# Fitting a nanobody to a muconolactone isomerase domain

The target is a muconolactone isomerase domain-containing protein. Its binding site is a mostly helical surface bordered by loops, and the binder is a nanobody.

Target sequence: MKFLVIGHQTKAATEHRSQSNYLESSKEWVQTLKKNAKLESAYSFTDGGGLFIIDAASHEELTSILMSFPLSHLTKFSVQPLADFAATSDIIIEAIGGITDMHDHIFCK

Starting nanobody: QLQLVESGGGLVQAGGSMRLSCAASRNVRYFDMGWHRQAPGKQRELVAKILLDLPDYADSVKGRFTISRDNTKNTVYLQMNSLKVEDTAVYYCAAKNLHIGRTYWGQGTQVTVSS

Modelled complex:
Amino acid sequence: MKFLVIGHQTKAATEHRSQSNYLESSKEWVQTLKKNAKLESAYSFTDGGGLFIIDAASHEELTSILMSFPLSHLTKFSVQPLADFAATSDIIIEAIGGITDMHDHIFCK
Amino acid sequence: QLQLVESGGGLVQAGGSMRLSCAASRNVRYFDMGWHRQAPGKQRELVAKILLDLPDYADSVKGRFTISRDNTKNTVYLQMNSLKVEDTAVYYCAAKNLHIGRTYWGQGTQVTVSS
Repeated sequence: MKFLVIGHQTKAATEHRSQSNYLESSKEWVQTLKKNAKLESAYSFTDGGGLFIIDAASHEELTSILMSFPLSHLTKFSVQPLADFAATSDIIIEAIGGITDMHDHIFCK
Repeated sequence: QLQLVESGGGLVQAGGSMRLSCAASRNVRYFDMGWHRQAPGKQRELVAKILLDLPDYADSVKGRFTISRDNTKNTVYLQMNSLKVEDTAVYYCAAKNLHIGRTYWGQGTQVTVSS
């Protein structure tokens, strides 16, 4: 399952990140997760914070992955589940077609 | 404080196997646990590390070494197979607390691979 995760830095996390060892730890975290197919993408926002596309087998695994992030206790995470665009579009198209067919059946003279 | 105690080192013939253990004095579930080694006259190098259950290996040991952990025993293991003379080094257990950015080191255990 894929998740969009946005990490928002708190003031406390910013003060800790002035020490370069947390940045190196974060780079190692990204590298390990990518090598194990748990992290698809990682980007920094140019004004602070970051974005991760995480592939986790469960919500519990996602939680464990996020709690292993350096300074996770000082980071606010926003999480959005992601679905395949084409598959989701096909589901919506099928559902709309069924509604349209019912509408045409009921209102067609 | 976190204390790390390595065990399992010694002398082994090339092609042989050896298992190193590192027992931590407390819970290390969210620590990045690893093994480093230092041969005489060389810099200490990363051998393997494990974050949660996600391993990462140096190219020189891929396919021969396996890192694993048992969180109920606060212990990390390094299974070393198909040992080569160039694997001879002092092996150090390392635990990195990613939340505070601090690395703890064991005292090291000697591994000697004879031809």

At the start, the nanobody's first binding loop, CDR1, meets the target helix carrying Ser64 and Ser68. CDR2 reaches from there to target Glu28 and Lys35, while CDR3 lies between target Tyr22 and Pro70. Numbering is sequential along each chain and follows no antibody scheme.

Every structure and effect on binding here comes from computation, not experiment. Each design makes substitutions in the reference, meaning the best nanobody so far.

## 1. Position 101

If the reference acquires glycine 101 to glutamine, which way does predicted binding move? Upward, most likely.

In CDR3, glycine only grazes target Tyr22. Glutamine rests against target Asn21 and Tyr22 and hydrogen-bonds to Ser25, while binder His99 gains contact with target Pro70. The polar side chain seems to fill unused space, and this design becomes the reference.

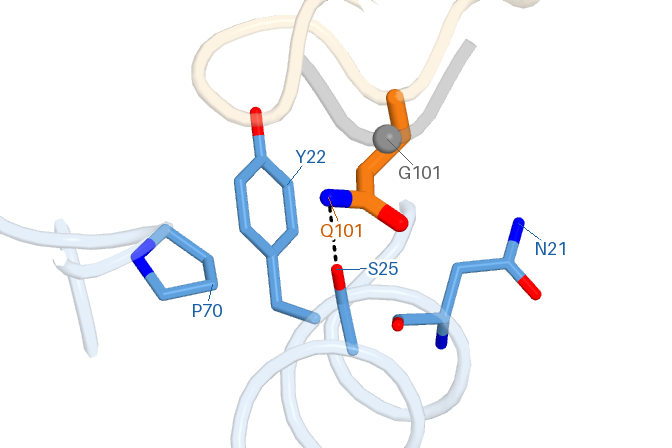
Glycine 101 to glutamine, with the old residue gray, the new orange, and target Asn21, Tyr22, Ser25 and Pro70 blue. Throughout, dashed lines are the polar contacts of just the one model drawn; only those that persist from model to model count as bonds in the text.

## 2. Positions 54, 98 and 101

Are leucine 54 to glutamine, leucine 98 to glutamine and glutamine 101 to serine expected to increase affinity? No; a large decrease is expected.

No reliable bound arrangement emerges. In the reference, binder Leu54 touches target Leu33, Asn36 and Lys38, and binder Leu98 meets target Pro70. Making both polar while shortening Gln101 may sacrifice packing, though the effects cannot be separated.

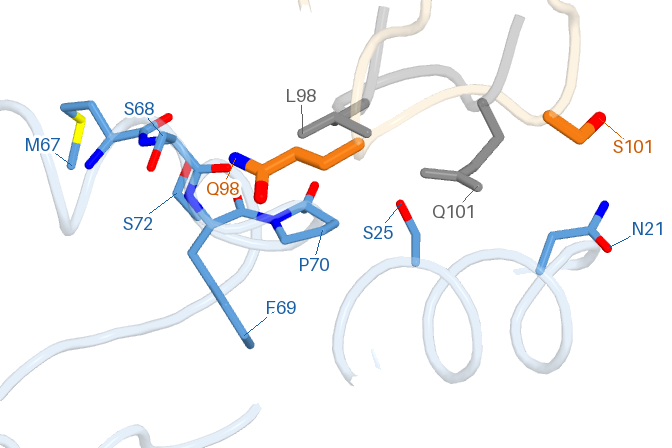
Glutamine 101 to serine and leucine 98 to glutamine, overlaid on the earlier pose near target Asn21, Ser25 and Pro70.

## 3. Position 52

Is the leucine 52 to histidine variant predicted to bind more strongly than the reference? No, far more weakly.

This CDR2 leucine sits against target Ser64, Ile65 and Ser68, and with histidine the nanobody cannot be placed reliably. A rigid, polar ring probably suits the surface around Ile65 poorly.

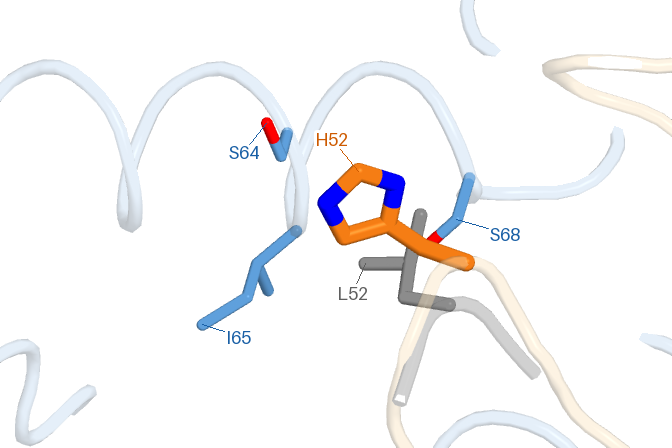
Leucine 52 to histidine beside target Ser64, Ile65 and Ser68.

## 4. Positions 52, 56 and 98

Suppose the reference takes leucine 52 to tyrosine, aspartate 56 to arginine and leucine 98 to phenylalanine: where does modelled binding go? Steeply downward, most likely.

The complex becomes uncertain. The larger rings may crowd the interface, and arginine puts a positive charge where aspartate forms a salt bridge with target Lys35. Any of these could contribute.

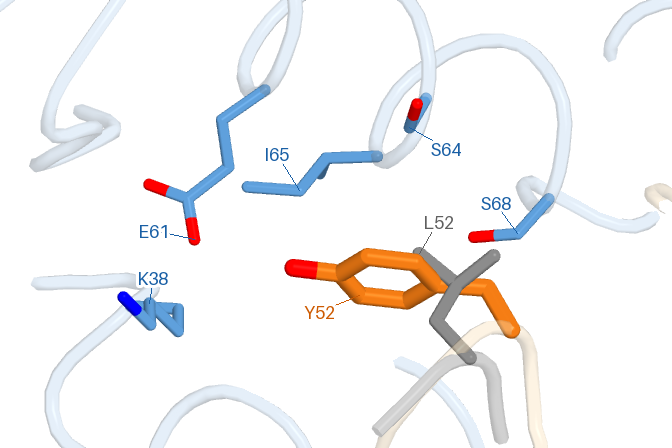
Leucine 52 to tyrosine near target Glu61, Ser64, Ile65 and Ser68.

## 5. Position 54

Is leucine 54 to alanine expected to raise affinity? No; essentially no change is expected.

Alanine keeps this CDR2 position in contact with target Asn36 but gives up Leu33 and Lys38, and binder Asp53 nears the like-charged target Glu61. Leucine's extra reach apparently adds little. The reference stays as it is.

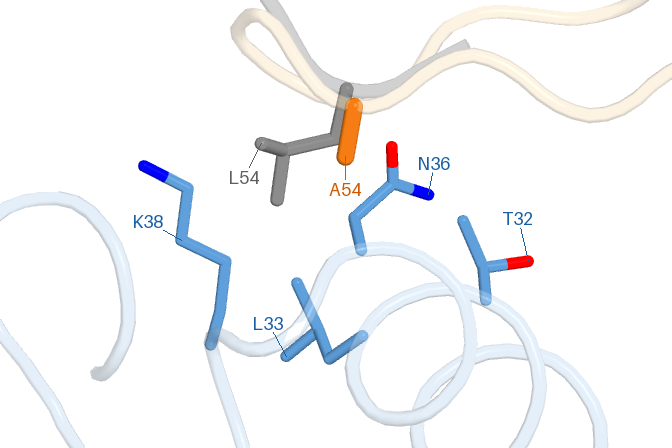
Leucine 54 to alanine beside target Leu33, Asn36 and Lys38.

## 6. Position 30

Does tyrosine 30 to phenylalanine make a stronger binder? Yes, it is predicted to be stronger.

Either ring in CDR1 lies against target Ser64, Met67 and Ser68. Binder Arg29 gains a hydrogen bond to target Ser64, while binder His99 loses a backbone hydrogen bond to target His73. Tyrosine's hydroxyl may be costly to bury, though the unchanged ring contacts do not establish this. Phe30 joins the reference.

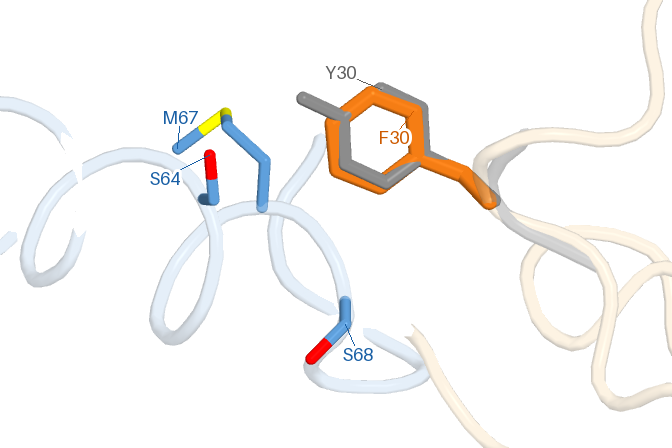
Tyrosine 30 to phenylalanine against target Ser64, Met67 and Ser68.

## 7. Position 51

With leucine 51 to glycine, which direction does computed binding take? Sharply downward, most likely.

This CDR2 leucine contacts target Ser68, and without it no dependable complex is found. Glycine removes a nonpolar side chain and frees the backbone, so both packing and loop shape may suffer.

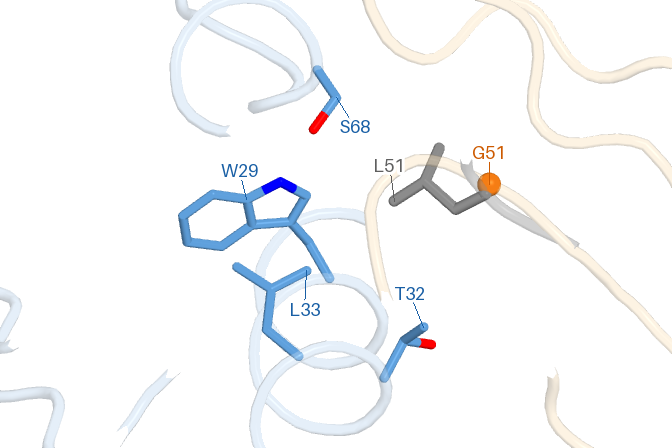
Leucine 51 to glycine, overlaid on the earlier pose near target Trp29, Thr32, Leu33 and Ser68.

## 8. Positions 49, 51 and 56

Should we expect higher affinity from lysine 49 to phenylalanine, leucine 51 to valine and aspartate 56 to glutamate? No; a large drop is expected.

These CDR2 substitutions leave the binding geometry unresolved. Phenylalanine cannot replace lysine's salt bridge to target Glu28, and valine has less reach than leucine. Glutamate preserves the charge facing target Lys35, but its separate effect is unknown.

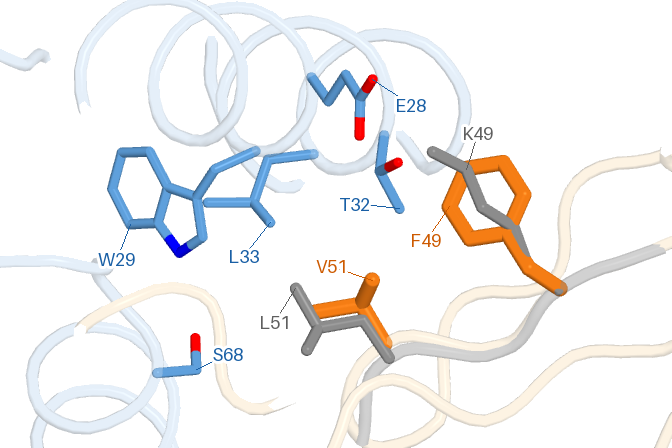
Leucine 51 to valine and lysine 49 to phenylalanine, overlaid on the earlier pose near target Glu28, Trp29 and Ser68.

## 9. Positions 30, 52 and 98

Is a design with phenylalanine 30 to valine, leucine 52 to valine and leucine 98 to tryptophan stronger than the reference? No, it is predicted to be much weaker.

Its placement is too uncertain to read contacts from. The valines may fall short of the target helix around Ser64 and Ser68, while tryptophan may be too bulky beside target Pro70.

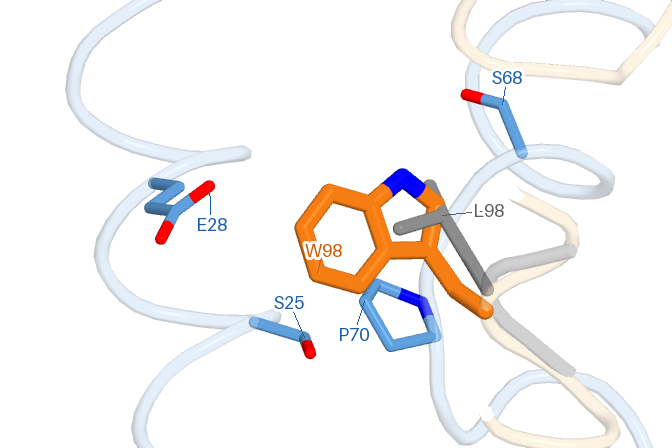
Leucine 98 to tryptophan among target Ser25, Glu28, Ser68 and Pro70.

## 10. Positions 30, 96 and 99

Where do phenylalanine 30 to tyrosine, lysine 96 to arginine and histidine 99 to serine send predicted binding? Far downward, most likely.

In CDR3, Arg96 gains a salt bridge to target Glu28. Binder Ser99 keeps the backbone bond to target Tyr22 but loses histidine's hydrogen bonds to target Met67 and Ser72 and its packing against Pro70 and His73. Those losses, along with the less favored tyrosine, plausibly outweigh the bridge.

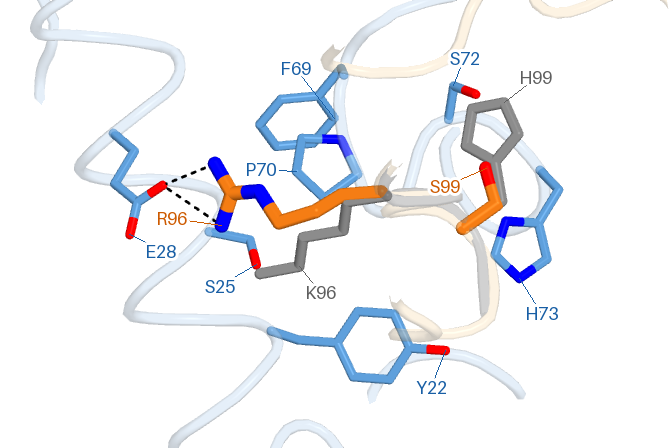
Histidine 99 to serine and lysine 96 to arginine near target Glu28, Pro70, Ser72 and His73.

## 11. Position 30

Is phenylalanine 30 to valine alone expected to improve affinity? No; a decrease is expected.

Valine makes no lasting contact where the ring covers target Ser64, Met67 and Ser68. Binder Arg29 also loses its bond to target Ser64, and binder Asp53 approaches target Glu61. This position appears to need a ring's reach.

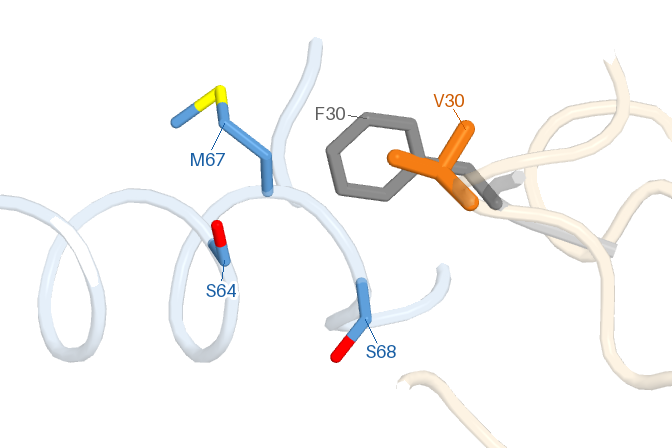
Phenylalanine 30 to valine opposite target Ser64, Met67 and Ser68.

## 12. Positions 54, 56 and 98

Do leucine 54 to phenylalanine, aspartate 56 to leucine and leucine 98 to asparagine give a stronger binder? Yes, stronger in the prediction.

Binder Phe54 retains leucine's contacts and adds target Ile65. Binder Leu56 still leans on target Lys35, without the salt bridge, and binder Asn98 keeps target Pro70 while hydrogen-bonding to Ser25. Meanwhile, binder Leu51 trades target Ser68 for Trp29, Thr32 and Leu33.

Fuller packing and the new hydrogen bond may both help. All three substitutions enter the reference.

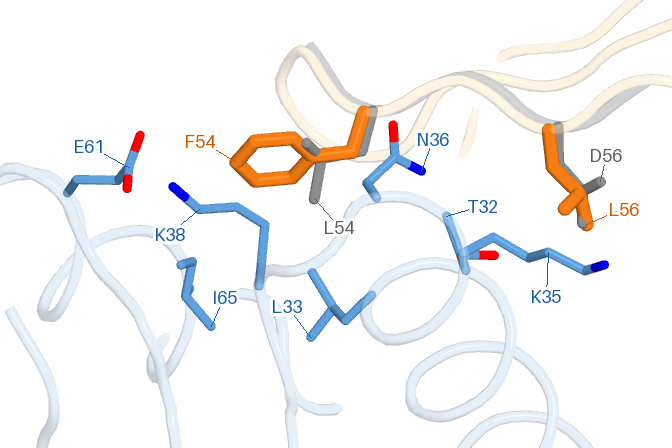
Leucine 54 to phenylalanine and aspartate 56 to leucine near target Leu33, Lys35, Lys38 and Ile65.

## 13. Position 100

If the reference receives isoleucine 100 to arginine, where does modelled binding move? Probably nowhere; it stays about level.

Both residues only brush target Tyr22, which suggests that this CDR3 side chain contributes little. The reference keeps isoleucine.

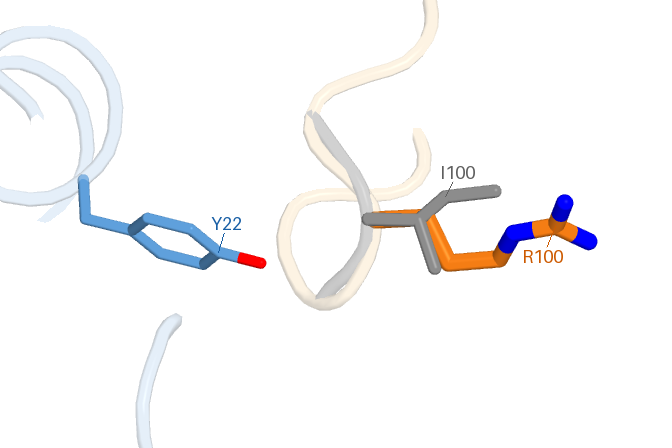
Isoleucine 100 to arginine beside target Tyr22.

## 14. Positions 30, 54 and 98

Are phenylalanine 30 to tyrosine, phenylalanine 54 to leucine and asparagine 98 to glutamate expected to raise affinity? No; a large fall is expected.

Binder position 54 loses target Leu33 and Ile65. Binder Glu98 preserves the bond to target Ser25 but brings negative charge near target Glu28. Repulsion, thinner packing and the restored tyrosine may all contribute.

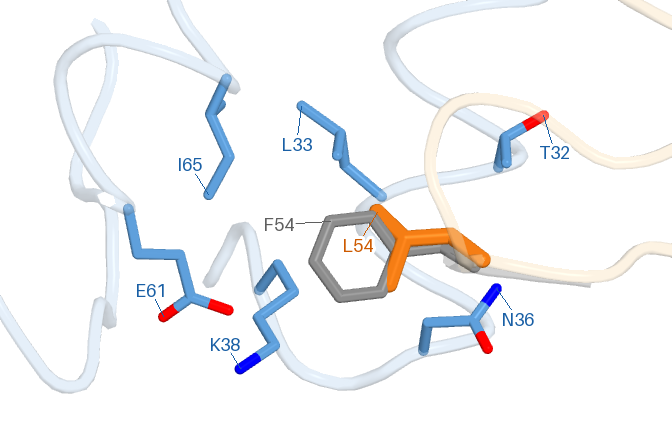
Phenylalanine 54 to leucine near target Leu33, Asn36, Lys38 and Ile65.

## 15. Positions 49, 52 and 99

Is the variant with lysine 49 to histidine, leucine 52 to methionine and histidine 99 to threonine a stronger binder? No, it is computed to be far weaker.

Binder His49 touches target Thr32 but lacks the bridge to Glu28. Binder Met52 keeps target Ser68 while losing Ser64 and Ile65. Binder Thr99 meets target His73 but forfeits hydrogen bonds to Met67, Phe69 and Ser72. Several anchors seem to loosen together.

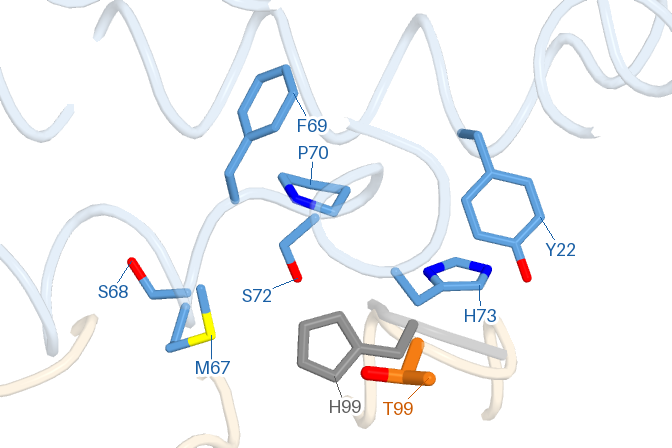
Histidine 99 to threonine near target Met67, Phe69, Ser72 and His73.

## 16. Positions 56, 98 and 101

Given leucine 56 to aspartate, asparagine 98 to leucine and glutamine 101 to glycine, which way does predicted binding go? A long way down, most likely.

Salt bridges return between binder Asp56 and target Lys35, and between binder Lys96 and target Glu28. However, positions 98 and 101 lose their bonds to target Ser25, and glycine gives up glutamine's packing. The charge pairs apparently cannot compensate.

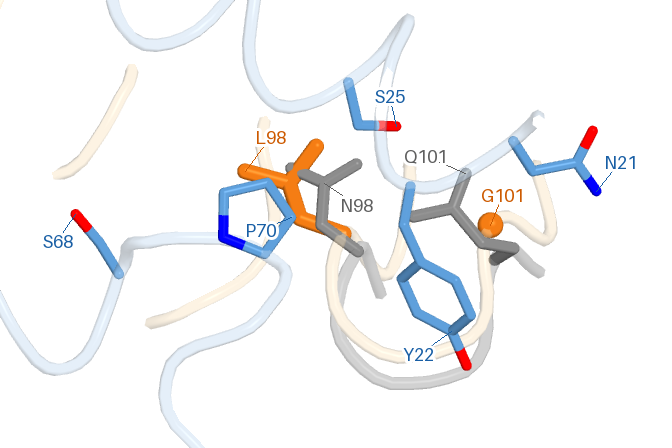
Asparagine 98 to leucine and glutamine 101 to glycine near target Asn21, Tyr22, Ser25 and Pro70.

## 17. Position 98

Is asparagine 98 to isoleucine expected to increase affinity? No; a decline is expected.

Isoleucine touches target Ser68 in place of Ser25 and Pro70. Binder Lys96 also loses its bond to target Ser25, and binder Leu51 slips from target Thr32 and Leu33 toward Ser68. This single substitution suggests that asparagine helps organize the surrounding interface.

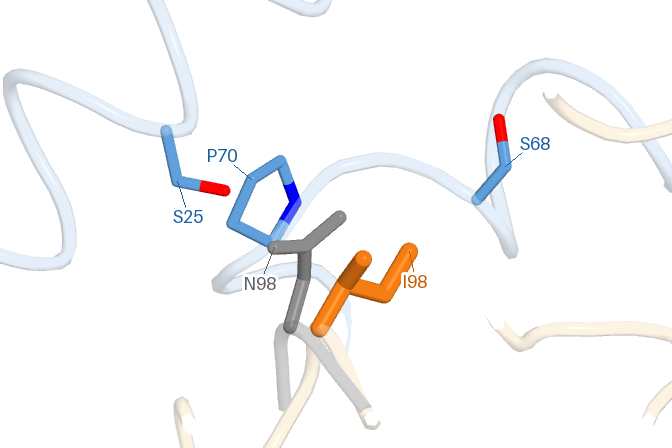
Asparagine 98 to isoleucine among target Ser25, Ser68 and Pro70.

## 18. Positions 30, 54 and 101

Does combining phenylalanine 30 to tyrosine, phenylalanine 54 to leucine and glutamine 101 to glycine yield a stronger binder? No, a much weaker one is predicted.

Binder Leu54 misses target Ile65, binder Gly101 cannot replace the bond to target Ser25, and binder His99 loses its bond to the backbone of target Phe69. The result agrees with designs 1 and 6 but leaves the share of Phe54 unsettled.

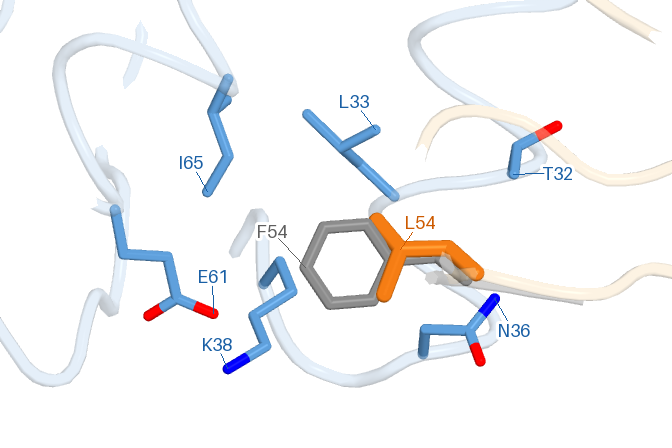
Phenylalanine 54 to leucine beside target Leu33, Asn36, Lys38 and Ile65.

## What this target wants

Design 12 is the best overall, with a confidently modelled interface and far better predicted binding than the start. It carries the new residues Phe30, Phe54, Leu56, Asn98 and Gln101.

Final nanobody: QLQLVESGGGLVQAGGSMRLSCAASRNVRFFDMGWHRQAPGKQRELVAKILLDFPLYADSVKGRFTISRDNTKNTVYLQMNSLKVEDTAVYYCAAKNNHIQRTYWGQGTQVTVSS

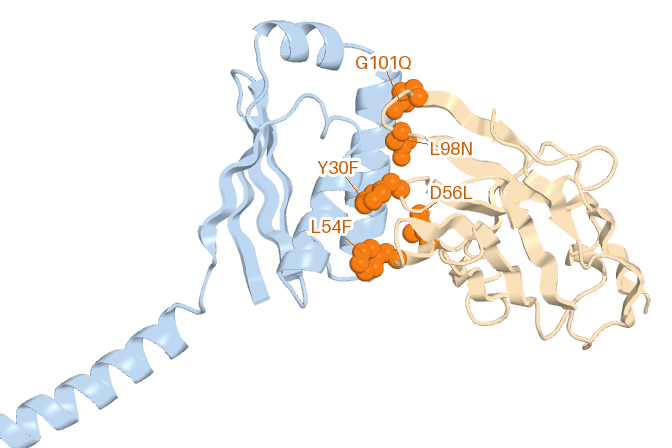
The final complex, with the target pale blue, the binder pale orange and the changed side chains as orange spheres.

The predictions favor nonpolar side chains of the appropriate size against the target's helices: binder Phe30 over target Met67, binder Leu51 by target Trp29 and Leu33, and binder Leu52 on target Ile65. Binder Phe54 and Leu56 fit this pattern, although neither is tested alone.

In CDR3, they favor neutral hydrogen-bonding groups. Binder Asn98 and Gln101 join Lys96 around target Ser25, and binder His99 holds the target's stretch from Met67 to Ser72. His99 looks worth keeping, as does the bridge from binder Lys49 to target Glu28, though both are changed only in combinations.

The predictions discourage shrinking binder positions 30 or 51, placing histidine at 52 or using isoleucine at 98. Extra negative charge near target Glu28 is also suspect, and added salt bridges do not rescue designs that lose packing and hydrogen bonds. Binder position 100, at the fringe of the interface, appears to leave room for variation.